# A minibinder interface on a hydrogenase maturation protease

A helical phenylalanine, with a tyrosine beside it, marks the binding site on this hydrogenase maturation protease from Eubacteriales. The binder is a 75-residue protein that meets the site with three helices. All structures and effects on binding described here are computed predictions, not laboratory measurements.

Target: MDNKQRNPAYEIIILGLGNPLMSDDGIGVFVADELKKMEWPPQLLIIEVGTSVFYYLQEISQARHVIAIDAFQAGGNPGCVYRLDIEDVVDCPEQDAHGISLPGIVKLARSTTGFPEAITIYGVEPEKLDFGEGLTFTAKSAVPKLISLLKDDIQKLISYNQG

Starting binder: QEEWIKNFLKKLDPEERAEAKNYVNEEKKLIEEMPPSQEEEKKKEKEYVDLFEKYLAKEEEEEEGEEGGEEKKKR

Predicted structure:
């Protein structure tokens, strides 16, 4: 009865990325921590990753859908929220300033387990990235919108797989 | 944990294992640069990366030893 590749351990893994010691670069970890204070079904795993996605390769490889939250400089106003859905990880950079990137990890994981099937990245335009603990007021102001979007995603994905 | 890493690496082809080896090498460098305030995270990540390195090396030795390690073409 071990049809291993069809049933991942998690339907969703949420990854809080970034360095909390670098001002708004801690937004992903902050949001993940806020989400963990709520009640969720066991098909959802929430991890405050920090900077090393490689350390969580096993958990990522066992999740159907990855949702990541990070600071993202795209030239918009600070506090802007972006959503990226990554369809082809082969075209994404496999490394960034902090080692192997999330798309790189997913590429490696998929080659063995077939999971994850999808990556969604929520980015928040930072105001400050210098050394310092805590989010700027501007970045913190984006958090309620991020949490609302994440709750909608979680509910849709978990409800779809209820049988 | 350790058994999962071993089995994961066995499923990779040689090109994928070479890529994983590059990732391990880069992660080791970044881990060594982590500040003292992150000592607990550094320890956990180092132990994890060391296991990957161990089994990557073991897979390379087994591939060379099992496929052509008999030195049949050595002259």
């Amino acid at each position: 009865m071990d049809n291993k590749q069809r049933n991942p351990a998690y339907e969703i893994i949420i990854l809080g990325l970034g360095n909390p010691l670098m001002s708004d670069d801690g937004i992903g970890v902050f949001v993940a921590d806020e989400l963990k204070k709520m009640e969720w079904p066991p098909q959802l795993l929430i991890i405050e990753v920090g900077t090393s996605v490689f350390y969580y390769l096993q958990e990522i490889s066992q999740a159907r859908h990855v949702i990541a939250i990070d600071a993202f400089q795209a030239g918009g106003n600070p506090g802007c929220v972006y959503r990226l859905d990554i369809e082809d990880v082969v075209d994404c950079p496999e490394q960034d300033a902090h080692g192997i990137s999330l798309p790189g990890i997913v590429k490696l994981a998929r080659s063995t387990t077939g999971f994850p099937e999808a990556i969604t990245i929520y980015g928040v335009e930072p105001e400050k990235l210098d050394f310092g603990e805590g989010l700027t007021f501007t970045a913190k102001s984006a958090v309620p919108k991020l949490i609302s979007l994440l709750k909608d995603d979680i509910q849709k994905l978990i409800s779809y797989n209820q049988g | 944990q350790e058994e999962w890493i071993k089995n994961f690496l066995k499923k990779l082809d040689p090109e994928e294992r070479a890529e994983a080896k590059n990732y391990v090498n880069e992660e080791k460098k970044l881990i060594e640069e982590m500040p003292p305030s992150q000592e607990e995270e550094k320890k956990k990540e180092k132990e994890y990366v060391d296991l990957f390195e161990k089994y990557l090396a073991k897979e390379e030795e087994e591939e060379e030893g099992e496929e052509g390690g008999e030195e049949k073409k050595k002259r």

The target's aromatic pair, F54 and Y55, faces binder helices 2 and 3. Helix 1 lies across a neighbouring patch formed by target L57, L108, A109 and T112. Each design is built on and compared with the template, meaning the best binder so far.

## The leucine patch and the aromatic pair

Design 1 changes F to M at position 8 and Y to F at position 48. Binder F8 rests on target L57, L108, A109 and T112, while Y48 lies against target F54 and Y55. Compared with the template, the pair produces about equivalent predicted binding and is not kept. M8 reaches only L108 and T112, and F48 retains both aromatic partners. Elsewhere, binder E16 gains a hydrogen bond to target S111 and A20 meets L108, which may offset the lost contacts.

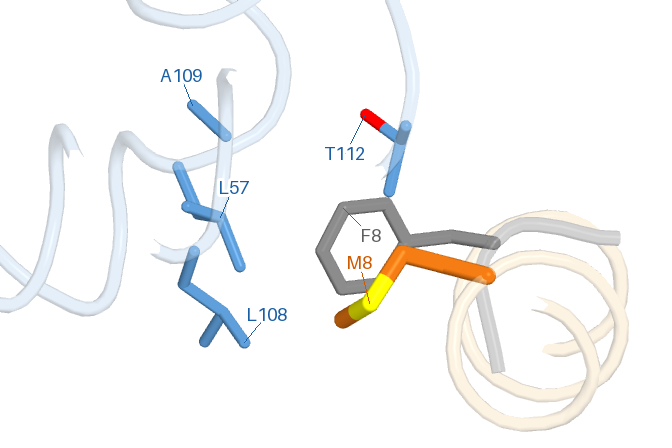
F to M at position 8 near target L57, L108, A109 and T112, with the old side chain gray, the new one orange and target residues blue. Each close-up shows one of several predicted models, with close polar atoms joined by dashes; the discussion ignores those that don't recur across predictions.

Design 2 alters the same two contacts, with F to V at position 8 and Y to L at position 48. Think of this as a large downgrade to predicted binding. The binder can no longer be placed reliably. Both replacements are hydrophobic but smaller, so they probably fill the interface less well.

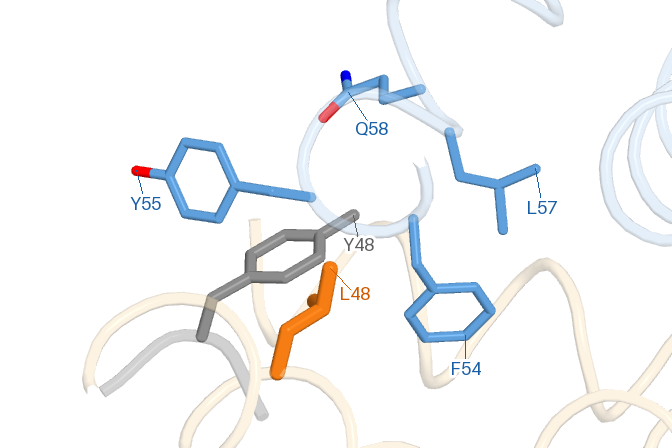
Y to L at position 48, shown with target F54, Y55, L57 and Q58.

Design 3 combines E to D at position 45, where the glutamate leans on target Y55, with Y to F at position 48, over F54 and Y55. Predicted binding strength persists at about the same level, and the template stays. The shorter D45 only grazes target S52 and Y55, while F48 again holds both rings. Together with design 1, this suggests that the hydroxyl of binder Y48 is dispensable.

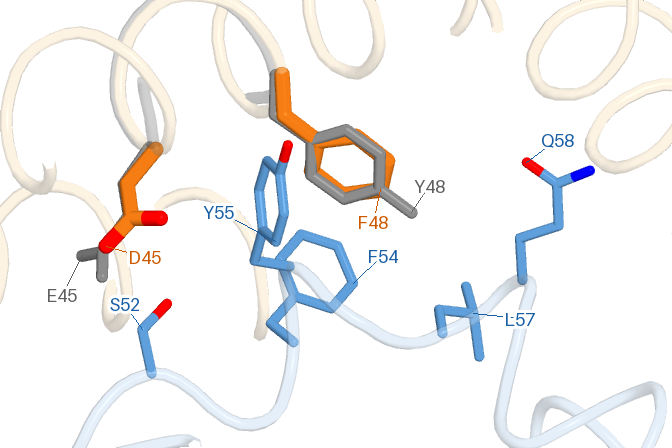
Y to F at position 48 and E to D at position 45, near target S52, F54 and Y55.

Design 4 changes F to R at position 8, on the leucine patch, and E to D at position 19, where the glutamate sits near the like charge of target E94. This variant may well bind far less tightly than the template, according to the prediction. No dependable arrangement emerges. A charged arginine among leucines is a plausible cause, although the second change prevents firm attribution.

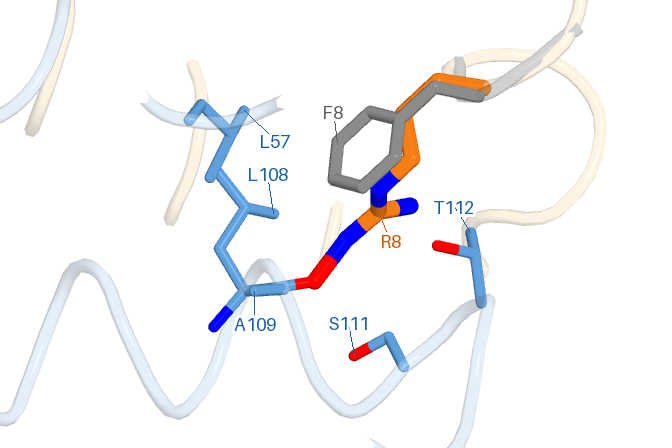
F to R at position 8, shown with target L57, L108, A109 and T112.

## Helix 1 and the flanking contacts

Design 5 changes W to T at position 4 and L to N at position 12. Binder W4 covers target L57 and Q58, and L12, in the loop after helix 1, touches target L108 and T112. These changes produce much looser predicted binding, and the binder's position becomes uncertain. Small polar side chains probably leave nonpolar surface uncovered at both ends of this contact strip.

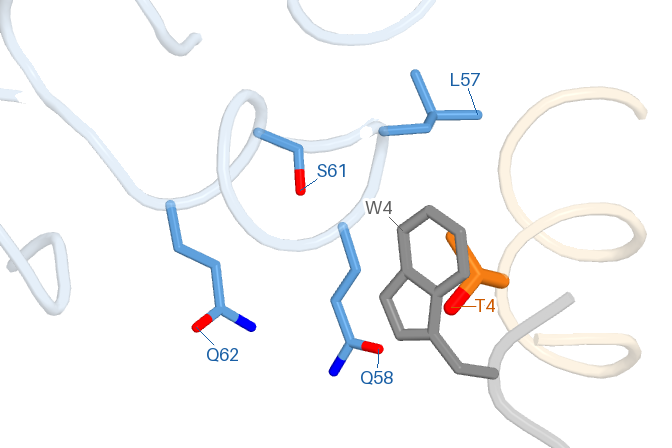
W to T at position 4, near target L57, Q58, S61 and Q62.

Design 6 pairs F to L at position 8, again on the leucine patch, with E to H at position 27. Binder E27 hydrogen-bonds to target S52 and lies against F54. The pair amounts to a large predicted downgrade, with no trustworthy model of the complex. Branched leucine may fit less well than phenylalanine or flexible methionine, or histidine may sit poorly beside S52 and F54.

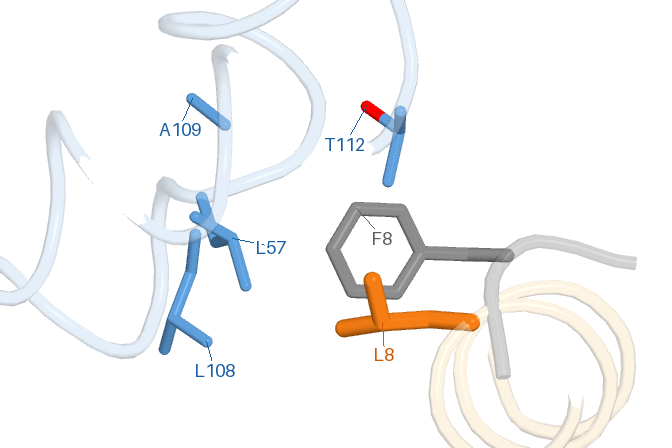
F to L at position 8, shown with target L57, L108, A109 and T112.

Design 7 changes L to H at position 12, which contacts target L108 and T112, and E to Q at position 45, which contacts Y55. Predicted binding strength shrinks, and the placement is unresolved. The more polar histidine may be a poor partner for L108, but the two effects cannot be separated here.

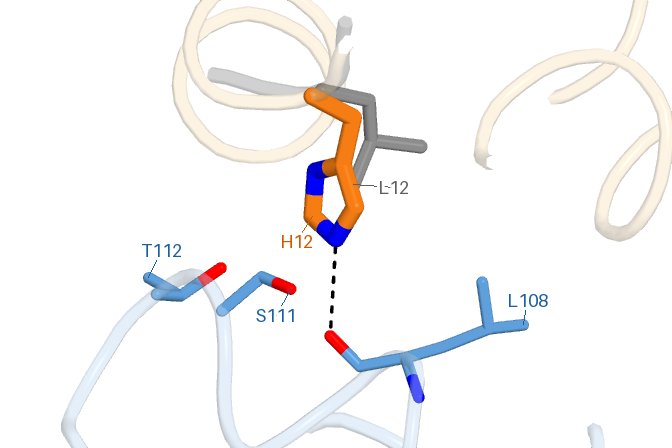
L to H at position 12, near target L108, S111 and T112.

Design 8 changes F to A at position 8, on the leucine patch, and L to Y at position 30, where the leucine only brushes target H98 and G99. The modelled variant may well bind less tightly than the template and is set aside. A8 makes only faint contact with L108 and T112. Y30 settles against target T51 and H98, and binder E45 gains a hydrogen bond to S52. These additions may partly compensate for the missing ring at position 8.

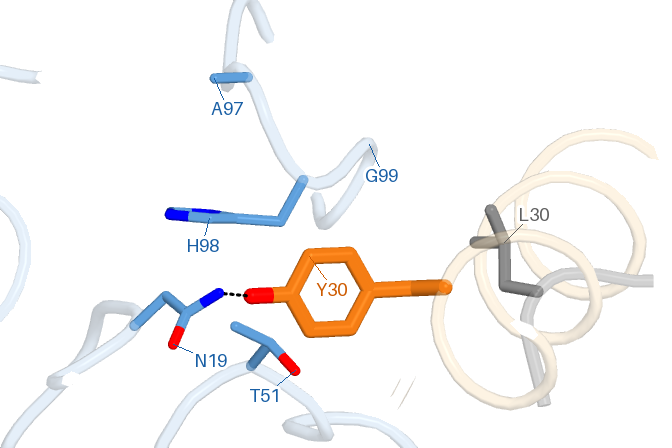
L to Y at position 30, shown with target T51, H98 and G99.

## The surface around target F54, Y55 and L57

Design 9 changes W to Q at position 4, over target L57 and Q58, and F to V at position 52, against target F54 and L57. Relative to the template, this produces far looser predicted binding and no reliable placement. Both discarded rings touch L57, so that leucine probably loses much of its cover.

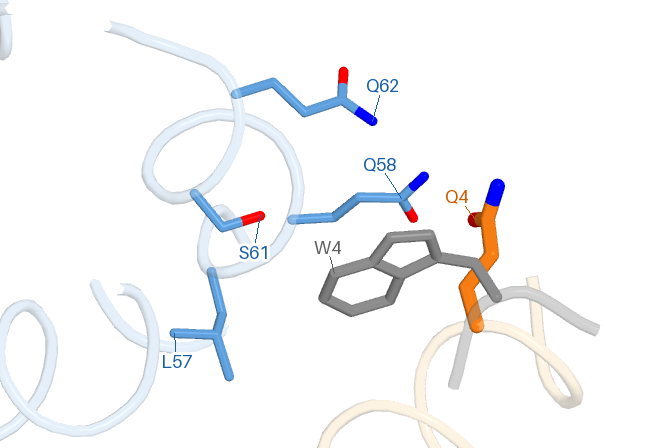
W to Q at position 4, near target L57, Q58, S61 and Q62.

Design 10 changes E to R at position 45, beside target Y55, and F to L at position 52, beside F54 and L57. Think of these as a steep downgrade to computed binding. The complex is too uncertain for contacts to be read. Charge reversal could contribute, although losing the ring at position 52 is a feature shared with design 9.

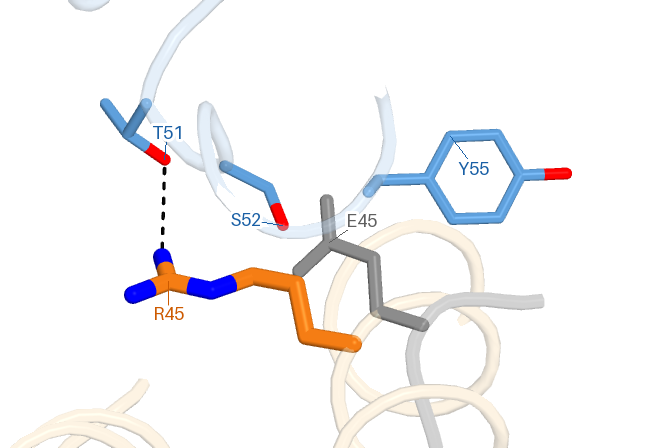
E to R at position 45, shown with target T51, S52 and Y55.

Design 11 changes E to Q at position 45 and Y to W at position 48. The old glutamate touches target Y55, and the tyrosine spans F54 and Y55. Predicted binding strength grows greatly, and this design becomes the template. W48 keeps both aromatic partners and extends to target L57. Q45 stays against Y55, while binder K44 slips away from it. The broader indole plausibly covers more hydrophobic surface, and a neutral amide may be easier to bury than a carboxylate, but neither change is tested alone.

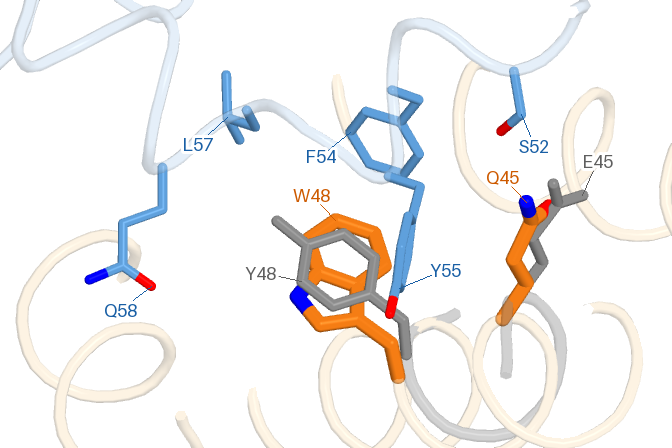
Y to W at position 48 and E to Q at position 45, near target S52, F54, Y55 and L57.

Design 12 changes E to L at position 27 and K to E at position 44. Binder E27 hydrogen-bonds to target S52 and touches F54, whereas K44 now only skims Y55. This variant may well bind more tightly in the prediction, and it becomes the template, carrying Q45 and W48 forward. L27 gives up the hydrogen bond but nestles against S52, F54 and Y55, and binder Q45 hydrogen-bonds to S52. E44 remains peripheral. A nonpolar neighbour probably suits the two rings better than a charged one, although a contribution from E44 is possible.

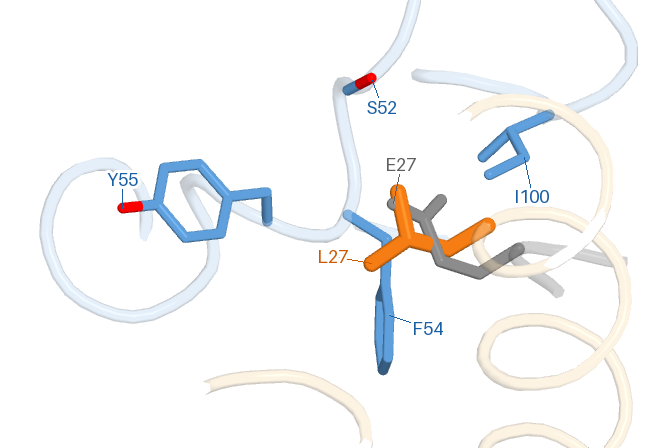
E to L at position 27, shown with target S52, F54, Y55 and I100.

## Helices 1 and 2 along target G99 to T112

Design 13 changes Y to P at position 23 and E to L at position 26. In the current template, binder Y23 contacts target F54, G104, I105 and L108 and hydrogen-bonds to the G104 backbone, while E26 lies against target G99. The changes produce much looser predicted binding, without a credible bound arrangement. Proline lacks the ring and hydroxyl and may also distort helix 2, though L26 could share the responsibility.

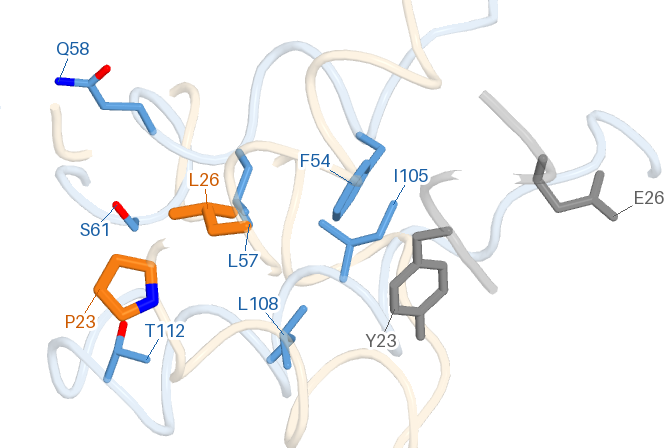
Y to P at position 23 and E to L at position 26, laid onto the template's pose with target F54, I105 and L108.

Design 14 changes F to Y at position 8, now touching target L57, L108 and T112, and K to R at position 11, which rests on T112. This pair represents a large predicted downgrade, and the binder's placement is unreliable. Both changes are conservative, and the contacts offer no clear explanation. One possibility is that the added hydroxyl finds no partner among the leucines.

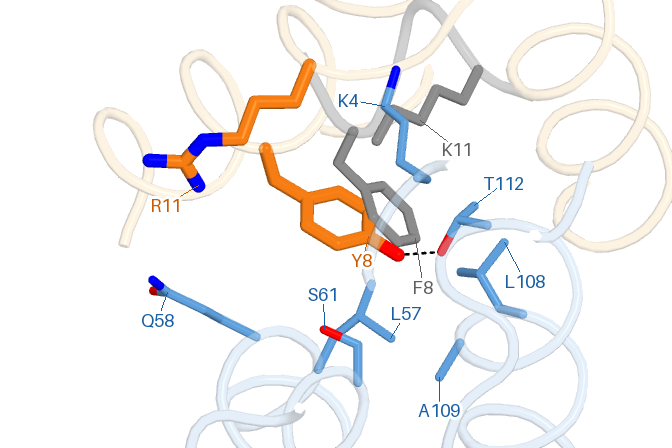
F to Y at position 8 and K to R at position 11, near target L57, L108 and T112.

Design 15 changes E to R at position 16 and E to F at position 19. Binder E16 lies on target L108 and hydrogen-bonds to S111, while E19 has only marginal contact with L108. Predicted binding strength shrinks sharply, leaving no dependable model. Arginine may fail to preserve the bond to S111, or the two bulkier side chains may crowd L108.

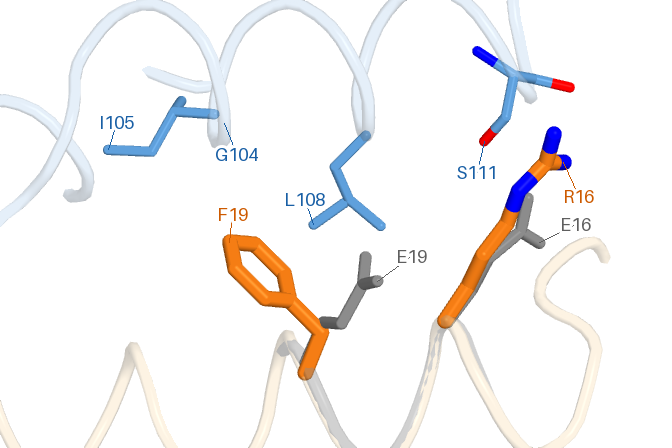
E to R at position 16 and E to F at position 19, laid onto the template's pose with target G104, I105, L108 and S111.

Design 16 changes K to H at position 11, against target T112, and E to L at position 26, against G99. By prediction, this variant may well bind far less tightly than the template. Its position on the target is uncertain. Histidine may not reproduce lysine's long aliphatic contact, and leucine may suit the polar backbone around G99 poorly. L26 also appears in design 13, but never alone.

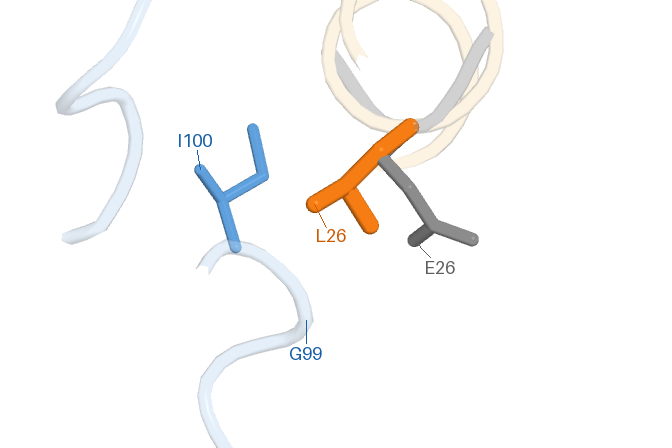
E to L at position 26, laid onto the template's pose with target G99 and I100.

## The complete interface

Design 12 is the best overall, with a confidently modelled interface and far stronger predicted binding than the starting binder. It carries L27, E44, Q45 and W48.

Final binder: QEEWIKNFLKKLDPEERAEAKNYVNELKKLIEEMPPSQEEEKKEQKEWVDLFEKYLAKEEEEEEGEEGGEEKKKR

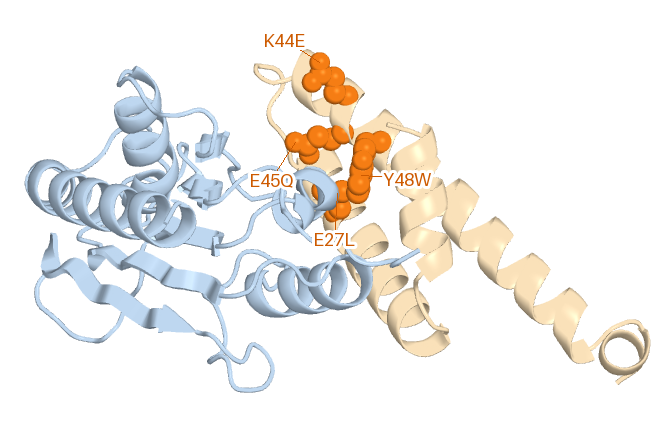
The final complex, with the target pale blue, the binder pale orange and side chains that differ from the start as orange spheres.

## What the target wants

The predictions favor broad hydrophobic cover of target F54, Y55 and L57, supplied by binder W48, F52 and L27. Neutral Q45 completes this region by touching Y55 and hydrogen-bonding to S52. On the adjoining surface, they favor W4 over L57 and Q58, phenylalanine or possibly methionine at position 8, and L12 against L108. Binder Y23 links F54 to L108 and bonds to the G104 backbone, while E16 bonds to S111 and K11 and E26 line the edges.

The predictions disfavor designs that shrink the rings at positions 4, 48 or 52, put small, branched or polar side chains at position 8, make position 12 polar, or insert proline at position 23. Added hydrophobicity at peripheral positions 19 and 26 also appears only in designs predicted to bind more weakly. Because every design contains two changes, these preferences are firmer for the combinations than for any single residue.